The starting design is a 72-residue minibinder that sits against helices of a YkgJ family cysteine cluster protein from Myxococcota.

Target: MAESLCTSCGACCDGSLFRFTPISEEEAAWARRRSLALLPSREPRMVQPCGALEGARCRVYEERPETCRRFRCRVLKRLESGDIDRAEAEARVARLRELIARVRLRTGPGPLWERVRESIAQQAPTAMDAAFLAWMLDVAELRAYARTTFLPEGHPGALDELPPGPA

Starting design: MELKLLKNITIPEKQDYQEEVKELKEILSEITKKNDGSSSSPDVNYAAKKIAKKVFSILGFDFSPEFEDYFI

Backbone model:
């Protein structure tokens, strides 16, 4: 049913949709024992891309924090309710991954939205050519698609969780 | 000419920009094809400035006064 969709997607764990997964203090100790990155803040949050992600599969699936166990993206919810069929769900995952790949052509590897922010911040104004703007529009398309198609209503997106652009 | 293309774009604040982004991509592509892909054309530079400001707004970046001066 829905399980095979998520094992070919990975977006909820790779930082594409959002950057942080809130967890309890007990779960934070668990995460540290597994060398999973945590945000250095007063409230424990795991940082994405998650270190437990291998391809699109979680290598610690049976031990996942409660937040991970409960999360359902909008595509998964609609598939489970019957609003969309399996082929449509797979097409939405494929489109998201294609948009990510297009954005990656400039950012290269690493945490997606941090690399996007860096790529924009490092661009000289005199080098803002048509190719760079086309790429920025790919970034905007990815953000919009992720927000409207994958994120539950009201859920913060990865770019919403970054600081404001350069001053 | 390029100003007229940008004039008709409305970008909602903090909302779904998916259709607007698609339109901006089409406008940019058309401008680039007309100017044989040259980014140094005055028409492309002016259109690029307008598109950049809209894209920065969509992504939540400030288009700083210092940054804007490079397009003048």
């Amino acid at each position: 049913m829905a399980e095979s969709l998520c094992t070919s997607c990975g977006a909820c764990c790779d930082g594409s949709l959002f950057r942080f997964t809130p967890i309890s203090e007990e779960e934070a100790a668990w995460a540290r024992r597994r060398s999973l990155a945590l945000l250095p803040s007063r409230e424990p949050r795991m940082v994405q891309p998650c270190g437990a992600l291998e391809g699109a599969r979680c290598r610690v699936y049976e031990e996942r924090p409660e937040t991970c166990r409960r999360f359902r993206c909008r595509v998964l919810k609609r598939l489970e309710s019957g609003d969309i069929d399996r082929a449509e769900a797979e097409a939405r995952v494929a489109r998201l991954r294609e948009l990510i790949a297009r954005v990656r052509l400039r950012t290269g590897p690493g945490p997606l939205w941090e690399r996007v922010r860096e790529s924009i911040a490092q661009q000289a104004p005199t080098a803002m050519d048509a190719a760079f703007l086309a790429w920025m529009l790919d970034v905007a398309e990815l953000r919009a698609y992720a927000r409207t198609t994958f994120l539950p209503e009201g859920h913060p997106g990865a770019l919403d969780e970054l600081p404001p652009g350069p001053a | 000419m390029e100003l007229k293309l940008l004039k008709n774009i409305t970008i909602p604040e903090k909302q779904d920009y998916q259709e607007e982004v698609k339109e901006l991509k089409e406008i940019l592509s058309e401008i680039t094809k007309k100017n044989d892909g040259s980014s140094s054309s005055p028409d492309v530079n002016y259109a690029a400035k307008k598109i950049a400001k809209k894209v920065f707004s969509i992504l939540g970046f400030d288009f700083s006064p210092e940054f804007e001066d490079y397009f003048i």

The binder's first helix lays Val21, Leu24 and Leu28 along the target helix bearing Leu137 and Ala140, while binder Lys25 forms salt bridges with target Asp138 and Glu141. The second helix adds Val55, Phe56 and Leu59, and aromatic residues near the binder's end meet the target's Pro125 loop. All structures and binding outcomes here are computed, not measured.

## Variant 1

Q: What do valine in place of Leu24 and serine in place of Ala48 do?

A: They are predicted to weaken binding. Leu24 packed against target Leu137 and Ala48 grazed target Leu133; the variant has no reliable pose. Either a shorter or a more polar side chain could suit these leucines less well.

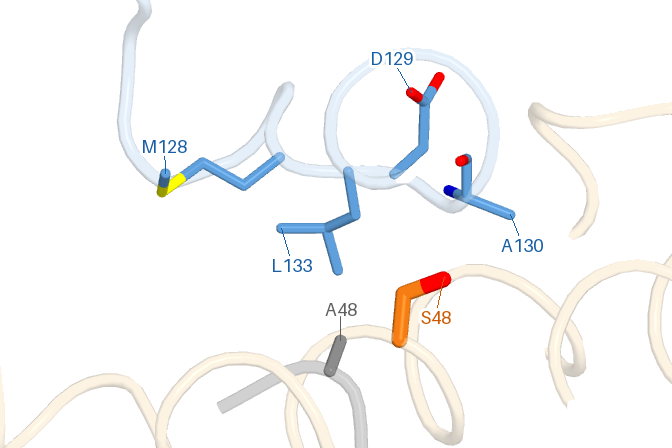
Serine in place of Ala48 near target Leu133, with the old side chain gray, the new orange and target residues blue. Throughout, dashed lines are the polar contacts of just the one model drawn; the description keeps to bonds found in a majority of the models.

## Variant 2

Q: What about serine in place of Asp16 and proline in place of Phe61?

A: Predicted affinity holds about level. Asp16 brushed target Thr148, and Phe61 rested on target Arg117 and Ile120. Neither replacement keeps a steady contact, but the pose shifts and binder Ala48 settles on target Leu133, perhaps compensating.

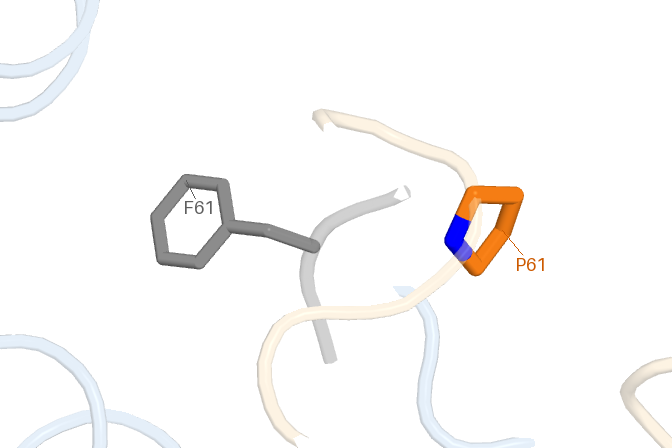
Proline in place of Phe61, with the old binder laid onto the new pose.

## Variant 3

Q: How does glutamate in place of Phe56 fare?

A: Little change in binding is predicted. The ring's hydrophobic contacts with target Ile120 and Met136 vanish, and glutamate finds no steady partner. The binder shifts, bringing its Tyr70 onto target Leu39, which may offset the loss.

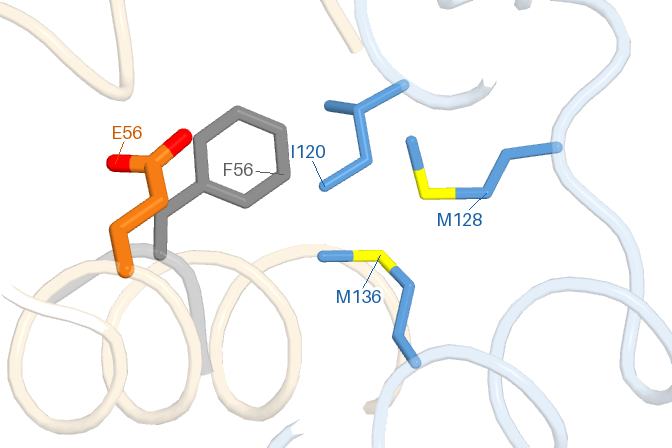
Glutamate in place of Phe56, with target Ile120, Met128 and Met136.

## Variant 4

Q: What follows from leucine in place of Tyr17?

A: Predicted binding stays much the same. Leucine packs against target Ala144, which tyrosine only skimmed, but so small a surface probably offers little reward.

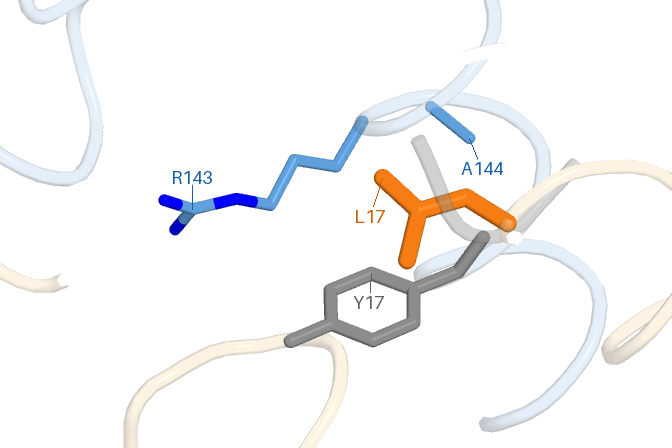
Leucine in place of Tyr17, beside target Arg143 and Ala144.

## Variant 5

Q: What does phenylalanine in place of Ala52 do?

A: It leaves predicted affinity about unchanged. Alanine only just reached target Met128 and Leu133, while the ring packs against target Met128 and Met136. The pose shifts and binder Leu28 leaves target Leu137, so the changes may cancel.

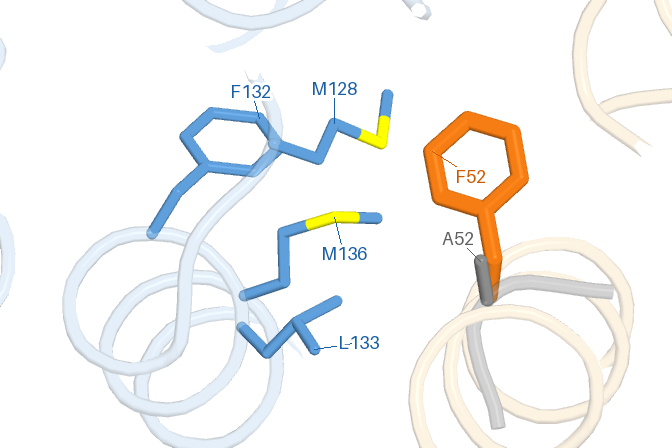
Phenylalanine in place of Ala52, among target Met128, Leu133 and Met136.

## Variant 6

Q: And lysine in place of Ala52?

A: No clear gain or loss is predicted. Lysine lightly touches target Pro125 and Met136 in a shifted pose. With small, aromatic and charged residues faring alike, this position seems permissive.

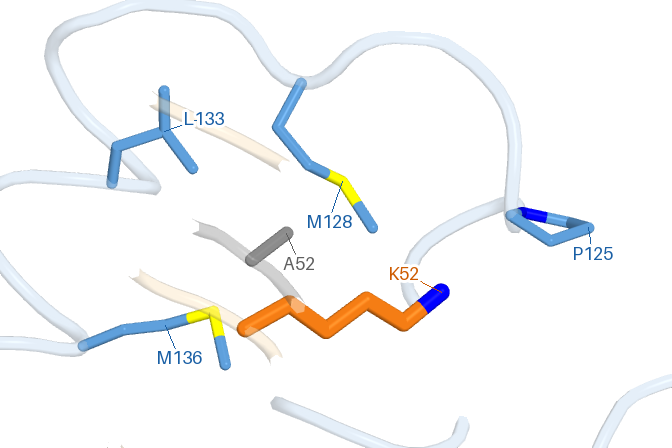
Lysine in place of Ala52, near target Pro125 and Met136.

## Variant 7

Q: What comes of tyrosine in place of Asp16 and tryptophan in place of Val55?

A: A large predicted loss follows, with no dependable pose. Asp16 was peripheral, whereas Val55 nestled against target Met136 and Leu137. Crowding by tryptophan is the likelier cause, though neither swap is tried alone.

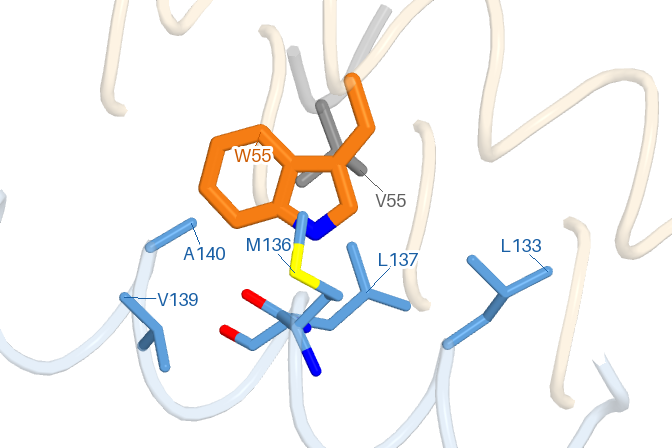
Tryptophan in place of Val55, facing target Met136, Leu137 and Ala140.

## Variant 8

Q: How does glutamate in place of Lys25 affect binding?

A: Predicted affinity falls, and the pose becomes uncertain. Lysine lay across target Leu137 and paired with target Asp138 and Glu141. Glutamate would likely repel both acids, outweighing any attraction to nearby target Arg102.

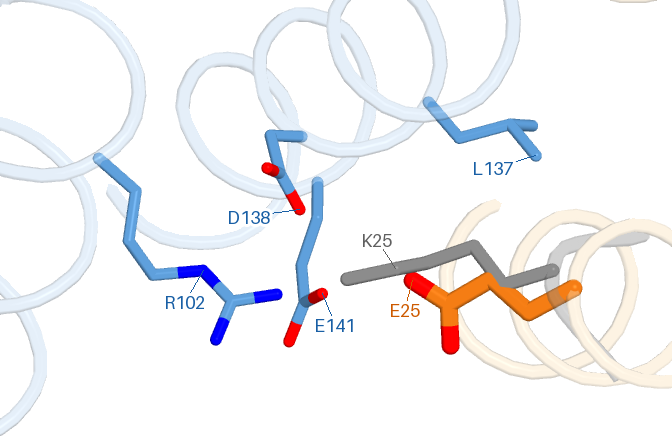
Glutamate in place of Lys25, with target Arg102, Asp138 and Glu141.

## Variant 9

Q: What about glutamine in place of Ile58?

A: The swap is predicted to impair binding, leaving no trustworthy pose. Ile58 hydrogen-bonded to target Arg143 through its backbone, which glutamine could also do, so that contact does not explain the result.

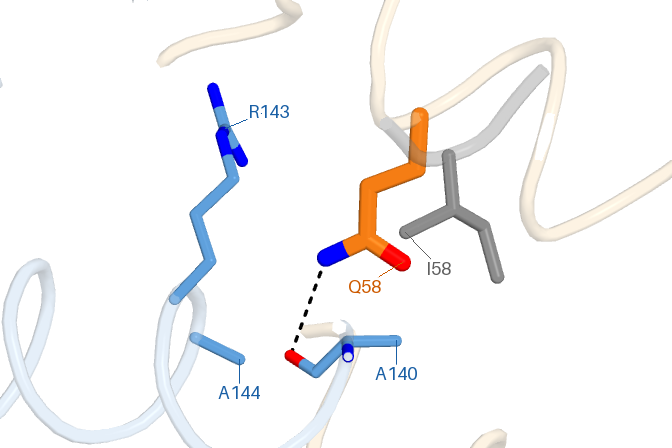
Glutamine in place of Ile58, near target Ala140 and Arg143.

## Variant 10

Q: What happens with glutamate in place of Leu59?

A: It is predicted to diminish binding sharply, and no convincing pose emerges. Leucine covered target Val139 and Ala140, where burying a charge would probably be costly.

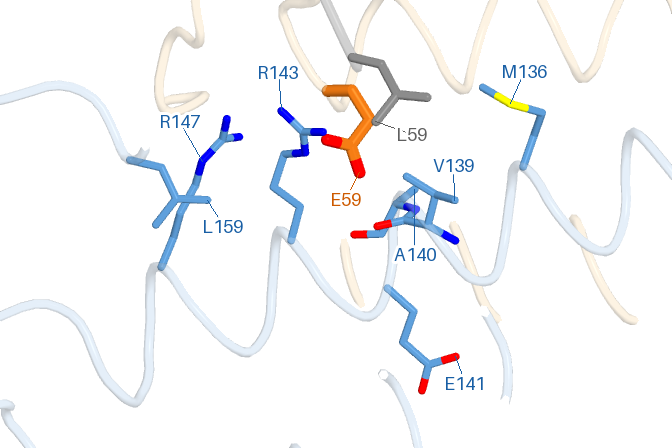
Glutamate in place of Leu59, by target Val139, Ala140 and Arg143.

## Variant 11

Q: What do isoleucine in place of Val21 and lysine in place of Asp69 do?

A: Predicted affinity rises greatly, and this becomes the working design. Isoleucine keeps valine's contacts with target Ala140 and Glu141, perhaps filling the space better. Position 69 has no steady target contact either way, though its charge reverses. Elsewhere, binder Met1 reaches target Pro125, and binder Gln18 moves its hydrogen bond from target Thr148 to Arg95. Neither swap can be credited alone.

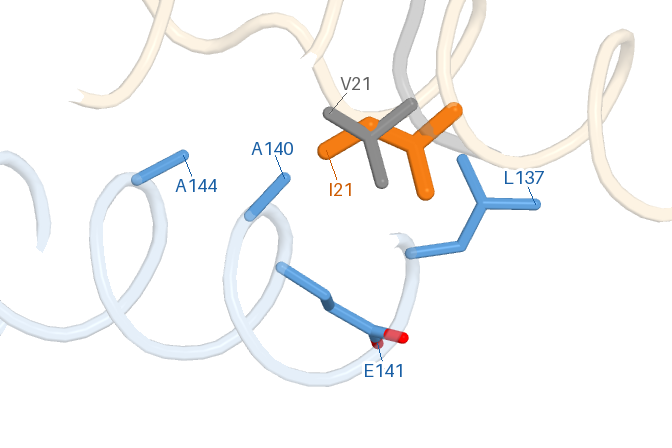
Isoleucine in place of Val21, against target Ala140 and Glu141.

## Variant 12

Q: How does tyrosine in place of Phe67 fare?

A: It is predicted to strengthen binding and joins the working design. The ring moves from target Ala124 and Met128 onto Pro125, and aromatic rings often stack well on proline. Binder Phe71 also meets that proline, and binder Pro12 gains a backbone hydrogen bond to target Arg147, so the benefit may be partly indirect.

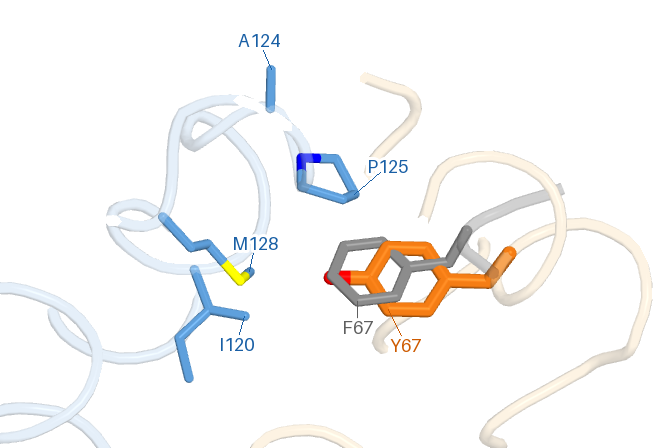
Tyrosine in place of Phe67, near target Ala124, Pro125 and Met128.

## Variant 13

Q: What follows from tryptophan in place of Phe63?

A: Predicted affinity falls steeply. Neither residue steadily touches the target, but binder Met1, Leu6 and Ala48 lose contacts with target Pro125, Ile120 and Leu133, respectively. The larger ring may disturb the binder's own packing.

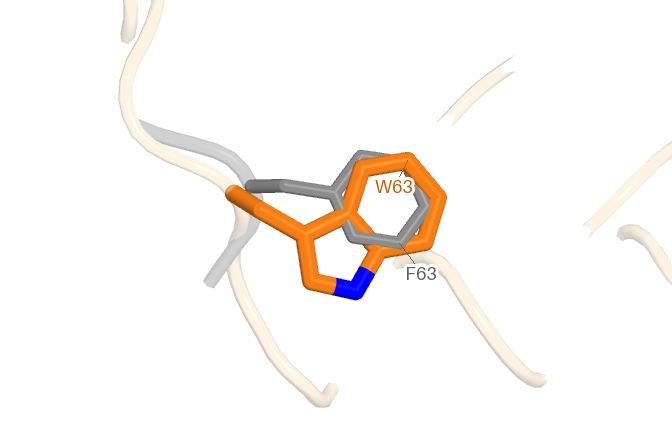
Tryptophan in place of Phe63, with no target residue close enough to draw.

## Variant 14

Q: What about threonine in place of Gln18 and asparagine in place of Tyr70?

A: Together they bring a predicted loss. Threonine gives up glutamine's hydrogen bond to target Arg95 and merely grazes target Ala144. Asparagine, like tyrosine, contacts target Pro125, but offers less surface. Either could be responsible.

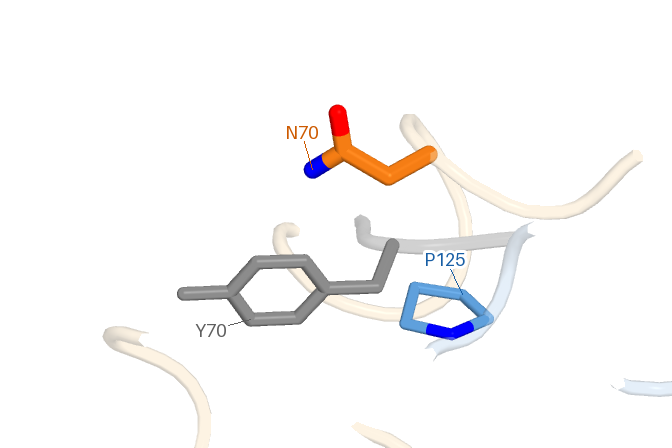
Asparagine in place of Tyr70, beside target Pro125.

## Variant 15

Q: What does lysine in place of Pro12 do?

A: Predicted binding hardly moves. The backbone hydrogen bond to target Arg147 disappears and lysine makes no steady contact, suggesting that bond contributes little.

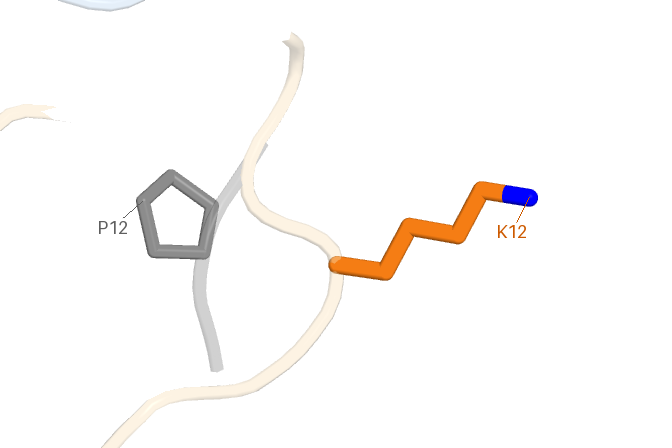
Lysine in place of Pro12, with the old binder laid onto the new pose.

## Variant 16

Q: How does asparagine in place of Tyr70 fare alone?

A: It is predicted to weaken binding, so it could account for the loss in variant 14. Contact with target Pro125 persists, but a small polar amide probably covers proline less well than an aromatic ring.

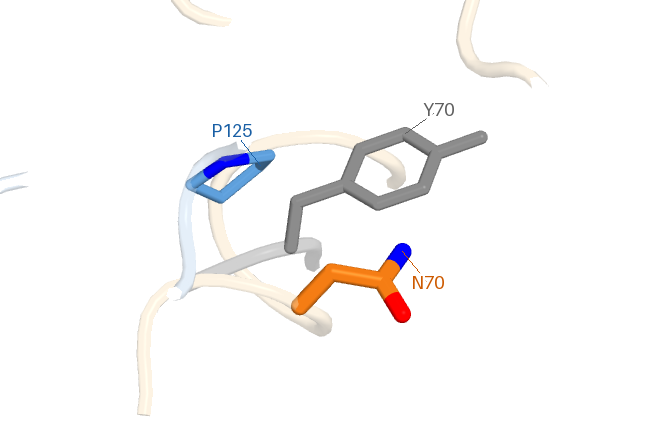
Asparagine in place of Tyr70 as a single swap, next to target Pro125.

## Variant 17

Q: What comes of serine in place of Lys4 and asparagine in place of Asp16?

A: Predicted affinity is essentially unchanged. Serine drops lysine's contact with target Ala167, while asparagine brushes target Thr148 as aspartate did. Both loop positions appear peripheral.

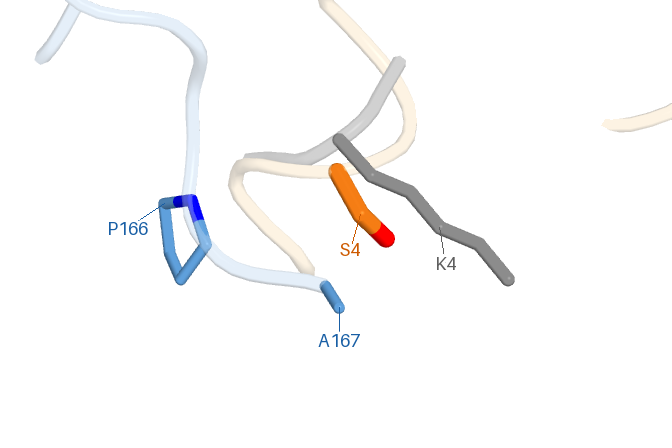
Serine in place of Lys4, near target Pro166 and Ala167.

## What the predictions favor

The best design is variant 12, carrying Ile21, Lys69 and Tyr67. It is predicted to bind far better than the start, with a confidently modelled interface.

Final design: MELKLLKNITIPEKQDYQEEIKELKEILSEITKKNDGSSSSPDVNYAAKKIAKKVFSILGFDFSPEYEKYFI

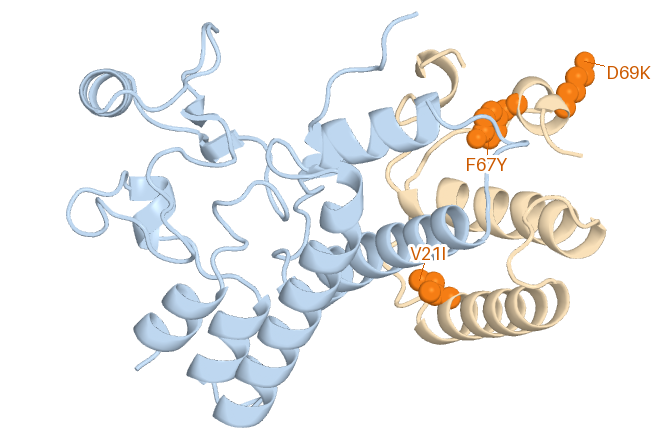
The final complex, with the target pale blue, the binder pale orange and the changed side chains as orange spheres.

The predictions favor aliphatic side chains along the target helix from Leu133 to Ala144. Binder Ile21, Leu24, Leu28, Val55, Ile58 and Leu59 carry this surface. Position 25 favors a positive charge facing target Asp138 and Glu141. At target Pro125, tyrosine does better than phenylalanine at binder position 67 and better than asparagine at 70. Lys69 is worth keeping with Ile21, since they were tested only together.

Binder positions 4, 12, 17 and 52 tolerate the swaps tried, as do 56 and 61 in the starting design, with a shifted pose. The predictions argue against glutamate at 25 or 59, glutamine at 58 and tryptophan at 63. Less certainly, because they come from paired swaps, they also discourage shortening Leu24, making Ala48 polar or adding bulk at Val55.